The target was a carrier domain-containing protein from Coriobacteriales.

Target sequence (residues cited without a prefix): MDKNELLATLAGLAKEAYKTDADITPDTTFDELGKGSMKMIALTSMIENELDAEVTVSEIMNMKTFGELVDRVAEEVEE

Starting antibody Fv (heavy chain H: and light chain L:, each numbered sequentially): VH: EVQLVESGGGLVQPGGSLRLSCAASGFTLSGLQTHWVRQAPGKGLEWVARITPIKGGTRYADSVKGRFTISADTSKNTAYLQMNSLRAEDTAVYYCAKRVLDGGGSYFEVWGQGTLVTVSS VL: DIQMTQSPSSLSASVGDRVTITCRASQDISEYGINFLAWYQQKPGKAPKLLIYWADNLQSGVPSRFSGSGSGTDFTLTISSLQPEDFATYYCQQFRNFPYTFGQGTKVEIK

Predicted starting complex, target first:
């Protein structure tokens, strides 16, 4: 699995969840995206629905950067 | 120039088999979901199958489960639909379809031209 | 399975008319402000073409006369001023749950 393709997919989901046109990169922080538990919940629901990957809101709340989310979802592929 | 091209359609007897191919160009198939959607003559669209690189990522419509197998060969940038035990109701144009990187959801930005499968005695 | 019902099944309209097509899901396809719905246009002998994704996002290259709205179970595609190239069949699609399902289609014909 190419992590760049996974990043692009997750960024697309996050853009919809956060209603933003901003570029999302591995260095983008969740603070920059905006604090909101509802948007994090929406994002986790979208990830489960679209990628069958189970990432919890609690996990995302402990992350600083979008790259950490990409790495976490990538664990589901490497098995 | 992003393209999907289906091939492998044709006339087949009930109980027969066909293998459809979906060749991608202008982008890499391996990182994104690939879907098959079919349309019976004069009818609406029916989602058939999906493959994703995530473990356990194949899904099938109940109407084809156990008879159809979706797969991908990333070295050839191609997805496949193996169709066994074909029935008259499987007669349709088969599209492969895919989202591009924007948006991230399971809706289909890119479609092939379709390949006709006719199941008839 | 989530059934998608479009209304009307067909309509006749003139160039310049405002056209509204509705799509009703048998159960809620929204979650936390996210609407798992897309719209497609299909012309005879051609593959479908994506118009709208996430219920209200206009796909690149699609004219601005197309718009989508709605939430929950009720969604609408609007063509603000129908053009000759818009005579086609339109489908909604949910992608909230497997199996993904399409509406039965709405055929828009010239009056």
């Amino acid at each position: 699995m190419d992590k760049n393709e996974l990043l692009a997919t997750l960024a697309g989901l996050a853009k919809e969840a956060y209603k933003t046109d901003a570029d999302i990169t591995p260095d983008t922080t969740f603070d920059e995206l905006g604090k909101g538990s509802m948007k994090m919940i929406a994002l986790t629901s979208m990830i489960e629905n679209e990628l069958d990957a189970e990432v919890t809101v609690s996990e995302i709340m402990n992350m600083k950067t979008f790259g950490e989310l990409v790495d976490r979802v990538a664990e589901e592929v490497e098995e | 120039e992003v393209q999907l091209v289906e091939s492998g359609g044709g006339l087949v007897q009930p109980g027969g088999s066909l293998r459809l191919s979906c060749a991608a160009s202008g982008f890499t198939l391996s990182g994104l979901q690939t879907h098959w959607v079919r349309q019976a003559p004069g009818k609406g669209l029916e989602w058939v199958a999906r493959i994703t690189p995530i473990k356990g990522g194949t899904r099938y419509a109940d109407s084809v489960k156990g008879r159809f197998t979706i797969s991908a060969d990333t070295s050839k940038n191609t997805a496949y639909l193996q169709m066994n035990s074909l029935r008259a109701e499987d007669t349709a144009v088969y599209y492969c379809a895919k989202r591009v990187l924007d948006g991230g959801g399971s809706y289909f930005e890119v479609w092939g031209q379709g390949t006709l499968v006719t199941v008839s005695s | 399975d989530i059934q998608m019902t479009q209304s009307p099944s067909s309509l006749s309209a003139s160039v310049g008319d405002r056209v509204t097509i509705t799509c009703r899901a048998s159960q809620d396809i929204s979650e936390y402000g996210i609407n798992f719905l897309a719209w497609y246009q299909q012309k005879p002998g051609k593959a479908p073409k994506l118009l709208i994704y996430w219920a209200d996002n206009l796909q690149s290259g699609v004219p601005s006369r197309f718009s989508g709205s709605g939430s929950g179970t009720d969604f609408t595609l609007t063509i603000s001023s129908l053009q000759p190239e818009d005579f086609a069949t339109y489908y909604c699609q949910q992608f909230r749950n497997f199996p993904y399902t399409f509406g039965q289609g709405t055929k828009v014909e010239i009056k």

All structures were computer models, and their effects on binding were predicted rather than measured.

Design 1 combined L:E31→S and L:N57→K, at positions that had hydrogen-bonded to target S45 and E16, respectively. The pair was predicted to diminish binding sharply. No reliable pose emerged. Lysine might have paired with acidic E16, but any such attraction apparently failed to offset disturbing two hydrogen bonds.

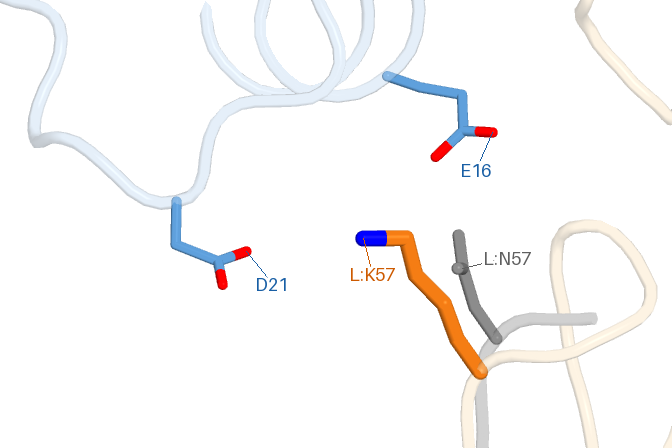
L:N57→K near target E16 and D21, with the old side chain gray, the new one orange and target residues blue. These views use one predicted model apiece and draw its polar contacts as dashes; the text goes by what most predictions agree on, which may be fewer bonds.

Design 2 carried H:G104→P and L:F36→L. The CDR-H3 glycine had grazed T9, G12, L13 and E50, and the CDR-L1 phenylalanine had brushed M46, N49 and E50. Predicted binding was greatly diminished. The complex was too uncertain to interpret, though proline may have restricted a loop that needed glycine's flexibility.

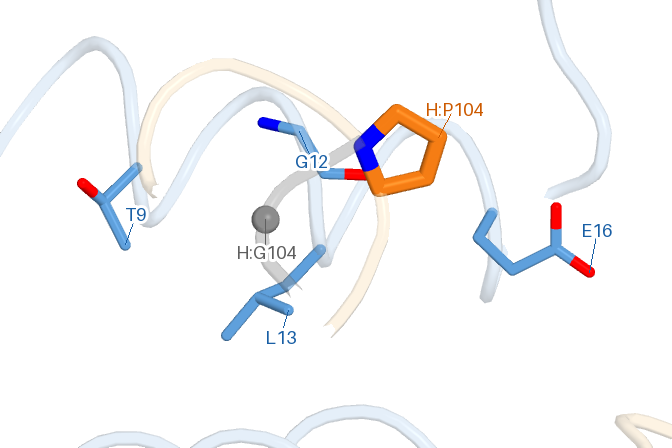
H:G104→P overlaid on the parent's pose, beside target T9, G12, L13 and E16.

In design 3, L:Y32→F altered a ring lying against M38, I41 and A42, while L:F98→G removed a CDR-L3 side chain with no consistent target contact. These mutations were predicted to diminish binding. The binding mode was unresolved; losing the tyrosine hydroxyl or the phenylalanine's internal support could have been responsible.

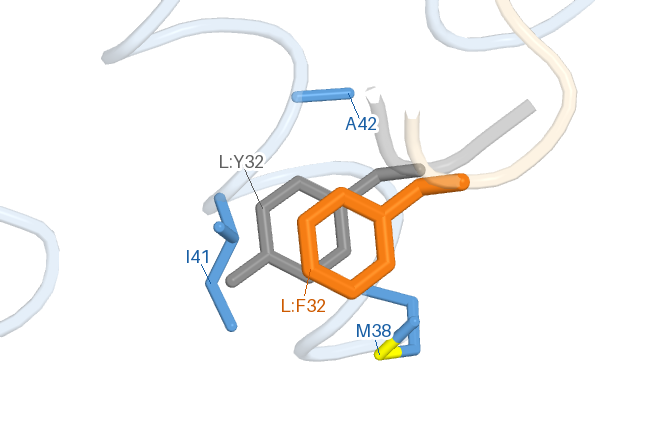
L:Y32→F overlaid on the parent's pose, with target M38, I41 and A42.

Design 4 exchanged two CDR-L1 side chains through L:Y32→I and L:I34→Y. The tyrosine had covered M38, I41 and A42, and the isoleucine had met E16, A42 and M46. The swap was predicted to diminish binding severely. It yielded no trustworthy pose, and perhaps each site needed a particular shape as well as hydrophobicity.

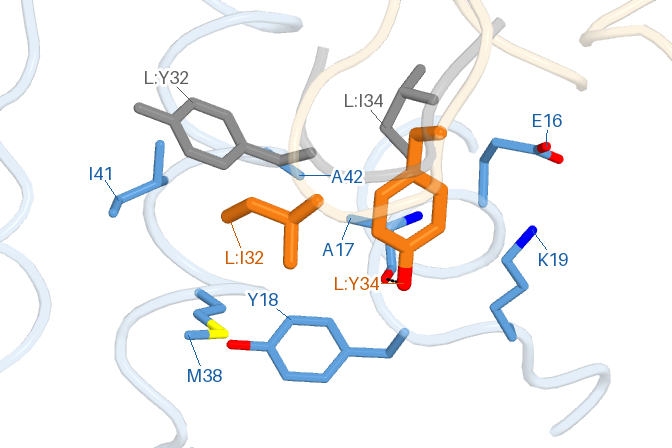
L:I34→Y and L:Y32→I among target residues including E16, M38, I41 and A42.

Design 5 brought together H:I54→V, H:G105→A and L:N57→K. The isoleucine had rested on V77, the glycine had skimmed L13 and E50, and the asparagine had bonded to E16. Modelled binding was much diminished, with no dependable placement of the antibody. The lysine shared with design 1 was a suspect, but was never tested alone.

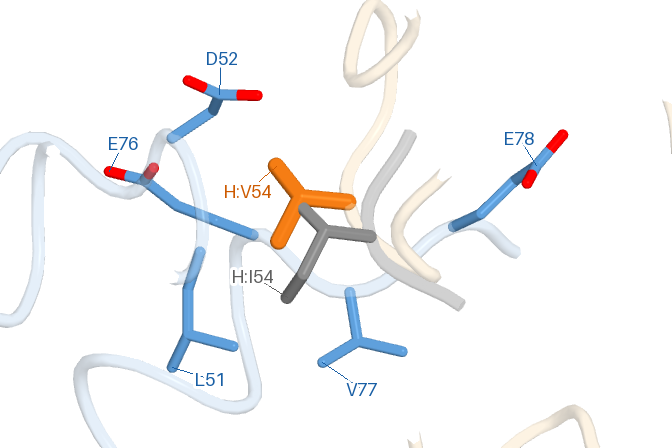
H:I54→V near target L51, D52 and V77.

Design 6 paired H:T28→H, at a faint CDR-H1 contact with E5, and L:N57→G, at the CDR-L2 hydrogen bond to E16. The prediction was diminished binding. New contacts could not be assigned, but glycine lacked the amide side chain and may also have loosened the loop.

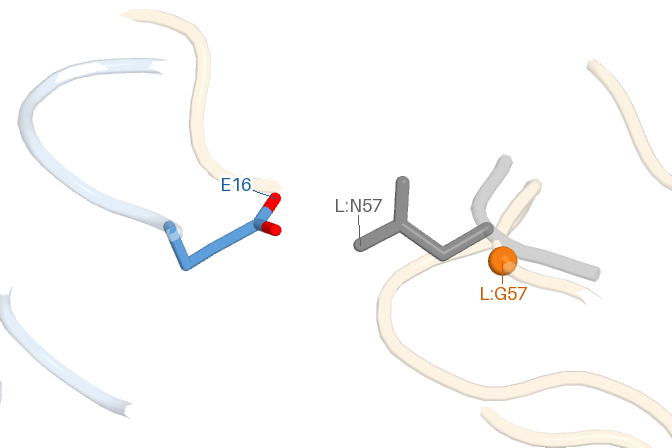
L:N57→G beside target E16.

Design 7 introduced H:L32→F and L:W54→Y. The leucine had only just reached E5 and T9, whereas the tryptophan had lain against L13, E16 and M46. Together they were predicted to diminish binding. Without a credible pose, the contacts offered no explanation.

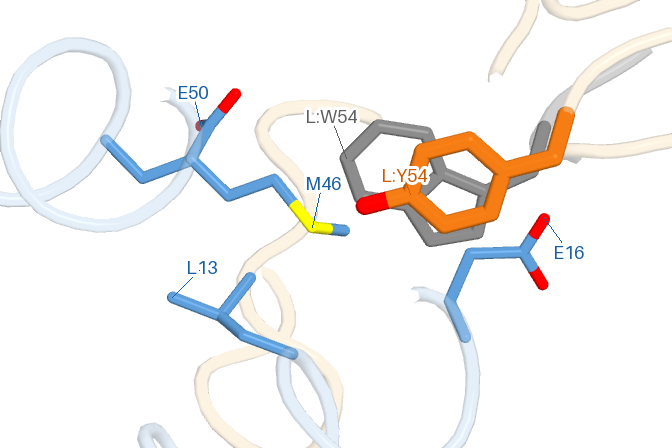
L:W54→Y overlaid on the parent's pose, with target L13, E16, M46 and E50.

Design 8, still built on the starting sequence, made H:T28→R, L:E31→L and L:F95→R. The threonine had grazed E5, the glutamate had hydrogen-bonded to S45, and the phenylalanine's backbone had bonded to N49. This set was predicted to boost binding, and the design became the parent.

In a shifted pose, H:R28 formed a salt bridge with E5, L:L31 leaned on S45 and bonded to it through its own backbone, and L:R95 kept the backbone bond to N49. H:Q33 and H:K55 gained hydrogen bonds to the target backbone, while H:S106 lost one to E50. Arginine's reach and charge plausibly suited E5 better than threonine or histidine, although the three mutations' effects could not be separated.

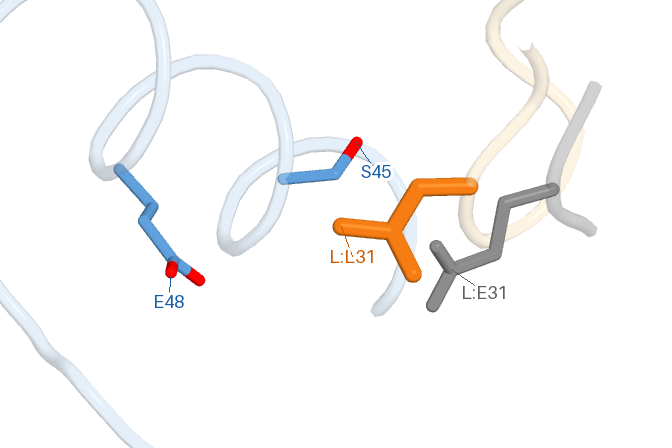
L:E31→L near target S45 and E48, with the previous binder overlaid on the new pose.

Design 9 tested H:Q33→Y and H:K55→Y. The glutamine had bonded to the backbones of N49 and E50; the lysine had bonded to the D52 backbone and formed a salt bridge with E76. The tyrosines were predicted to diminish binding markedly. No convincing complex was found, possibly because rigid, neutral rings could not reproduce those polar links.

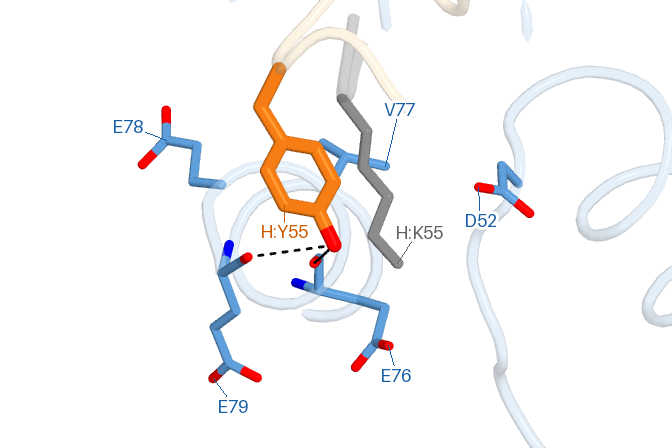
H:K55→Y beside target D52, E76 and V77.

Design 10 made L:I34→F and L:W54→L. In the parent, the isoleucine had contacted A42 and M46, and the tryptophan E16 and M46. A boost in binding was predicted, and both mutations were carried forward.

L:F34 nestled against A17, K39 and A42, while L:L54 only brushed M46. Elsewhere, H:L32 gained packing with L13, H:P53 met L51 and H:T52 bonded to D52, although H:Q33 and H:Y107 each lost a hydrogen bond to E50. The phenyl ring may have bridged the two helical stretches better, with the smaller leucine making room.

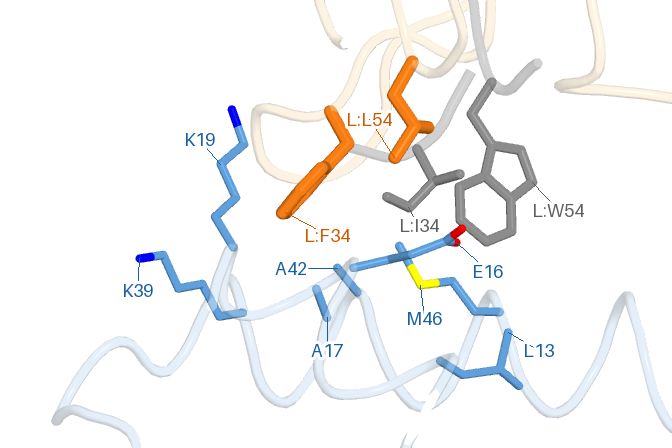
L:I34→F and L:W54→L among target residues including A17, K39, A42 and M46.

Design 11 combined L:L31→V, L:Y32→W and L:L54→H. The leucines had made only glancing contact with S45 and M46, respectively, and the tyrosine had rested on M38 and I41. Binding was predicted to be strongly diminished.

Locally, L:V31 met I41 and S45, L:W32 retained M38 and I41, and L:H54 hydrogen-bonded to E16. However, the pose moved: despite other heavy-chain gains, H:L32 lost L13 and E50, and H:T52 lost its bond to D52. These distant losses may have outweighed the new contacts.

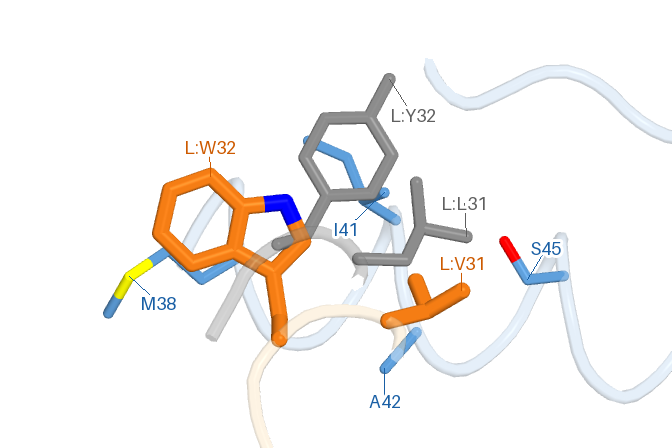
L:Y32→W and L:L31→V with target M38, I41, A42 and S45.

In design 12, H:R99→W replaced an arginine that had formed salt bridges with E16 and E50, and L:D56→T changed a marginal contact with K19. The combination was predicted to diminish binding steeply. The pose was uncertain, but removing a positive charge between two target carboxylates seemed the likelier cause.

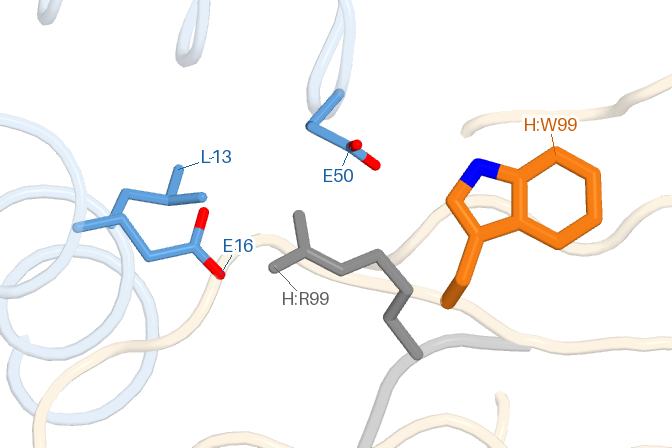
H:R99→W overlaid on the parent's pose, near target L13, E16 and E50.

Design 13 carried H:Y107→N, L:G33→M and L:F34→A. The tyrosine had covered G12 and L13 and bonded to the T9 backbone, the glycine had skimmed M38, and the phenylalanine had spanned A17, K39 and A42. Computed binding was heavily diminished, and no clear pose resulted. Removing two rings probably stripped packing from both chains.

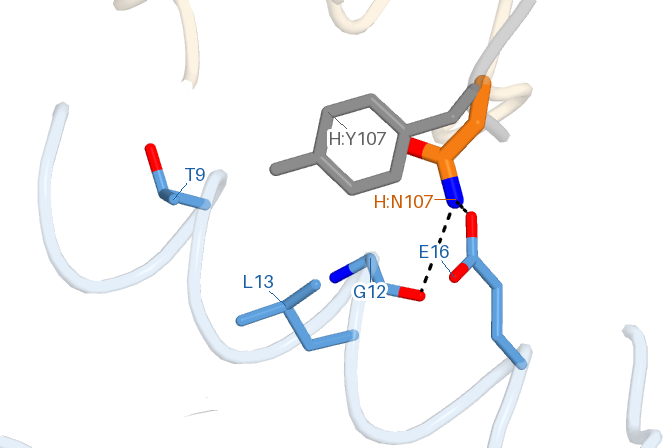
H:Y107→N beside target T9, G12, L13 and E16.

Design 14 introduced H:S30→W and L:Y53→K. The CDR-H1 serine had lightly touched M1 and E5, and the framework tyrosine had lain against E16. The mutations were predicted to boost binding over design 10, making this the new parent.

H:W30 spread across M1, E5 and L6, while L:K53 kept the packing with E16 and added a salt bridge. H:L32 gained T9 and L51, although CDR-H2 gave up some contacts. Broader coverage of the target's N-terminus and better charge pairing could both have contributed.

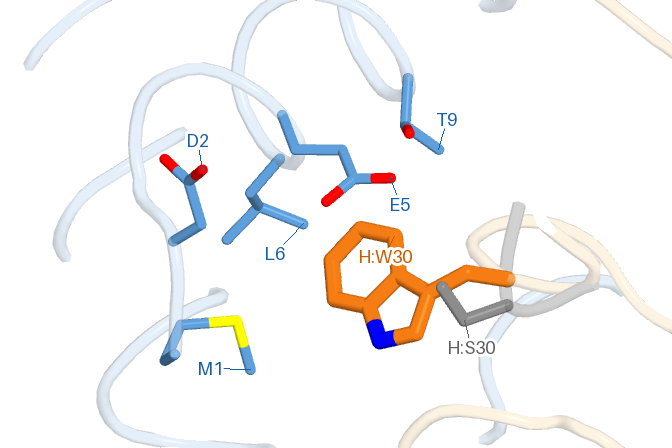
H:S30→W with target M1, D2, E5, L6 and T9.

Design 15 made H:W30→N and L:F34→D, replacing the ring on M1, E5 and L6 and the ring on A17, K39 and A42. This was predicted to diminish binding substantially. The antibody could not be placed reliably. Small polar groups presumably could not replace the aromatic packing, even with K39 available to pair with aspartate.

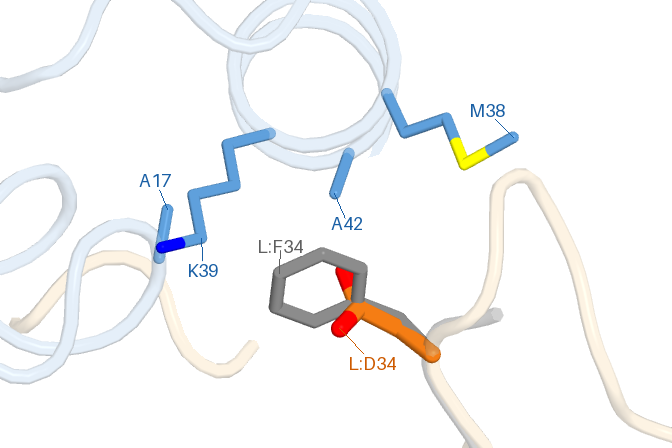
L:F34→D overlaid on the parent's pose, with target A17, M38, K39 and A42.

Design 16 paired H:I54→N, at the contact with V77, and L:D56→E, on the fringe of K19. The models predicted greatly diminished binding. They gave no firm pose, but putting a polar amide against hydrophobic V77 was a plausible cost.

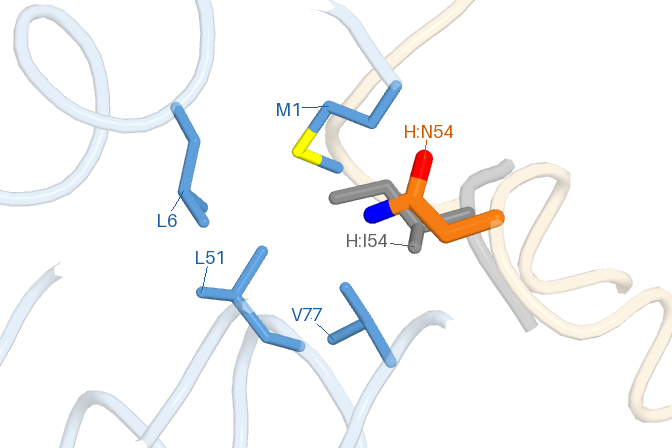
H:I54→N near target M1, L6, L51 and V77.

Design 14 was the best overall. Its accumulated mutations, H:T28→R, H:S30→W, L:E31→L, L:I34→F, L:Y53→K, L:W54→L and L:F95→R, were predicted to boost binding greatly over the start, with a confidently modelled interface.

Final sequence: VH: EVQLVESGGGLVQPGGSLRLSCAASGFRLWGLQTHWVRQAPGKGLEWVARITPIKGGTRYADSVKGRFTISADTSKNTAYLQMNSLRAEDTAVYYCAKRVLDGGGSYFEVWGQGTLVTVSS VL: DIQMTQSPSSLSASVGDRVTITCRASQDISLYGFNFLAWYQQKPGKAPKLLIKLADNLQSGVPSRFSGSGSGTDFTLTISSLQPEDFATYYCQQRRNFPYTFGQGTKVEIK

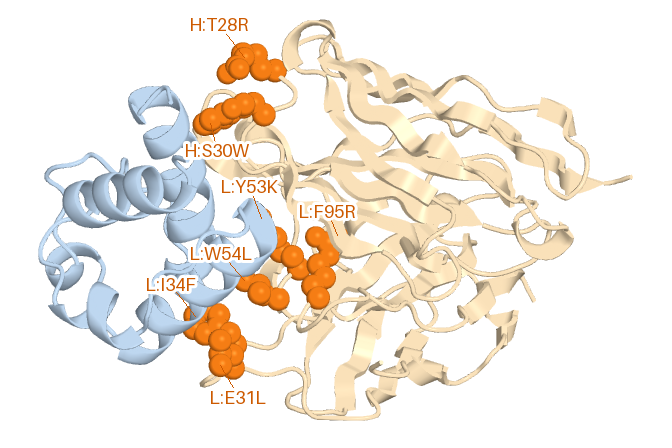
The final complex, with the target pale blue, the binder pale orange and side chains that differ from the start as orange spheres.

The predictions favored positive side chains facing the target's acidic residues: H:R28 at E5, H:R50 at D52, H:K55 at E76, H:R99 at E16 and E50, and L:K53 at E16. They also favored aromatic rings on its helical surfaces, with H:W30 near the N-terminus, H:Y107 over G12 and L13, L:Y32 on M38 and I41, and L:F34 across A17, K39 and A42. Aliphatic H:L32 and H:I54 supplied further packing, and polar H:Q33 hydrogen-bonded to E50.

Designs fared poorly in the predictions when they replaced salt-bridging residues with rings, traded hydrophobic contacts for small or polar groups, or put proline at H:G104. Aromaticity alone did not suffice either, as the design with L:Y34 showed. Because mutations always came in groups, these preferences remained inferences from combinations.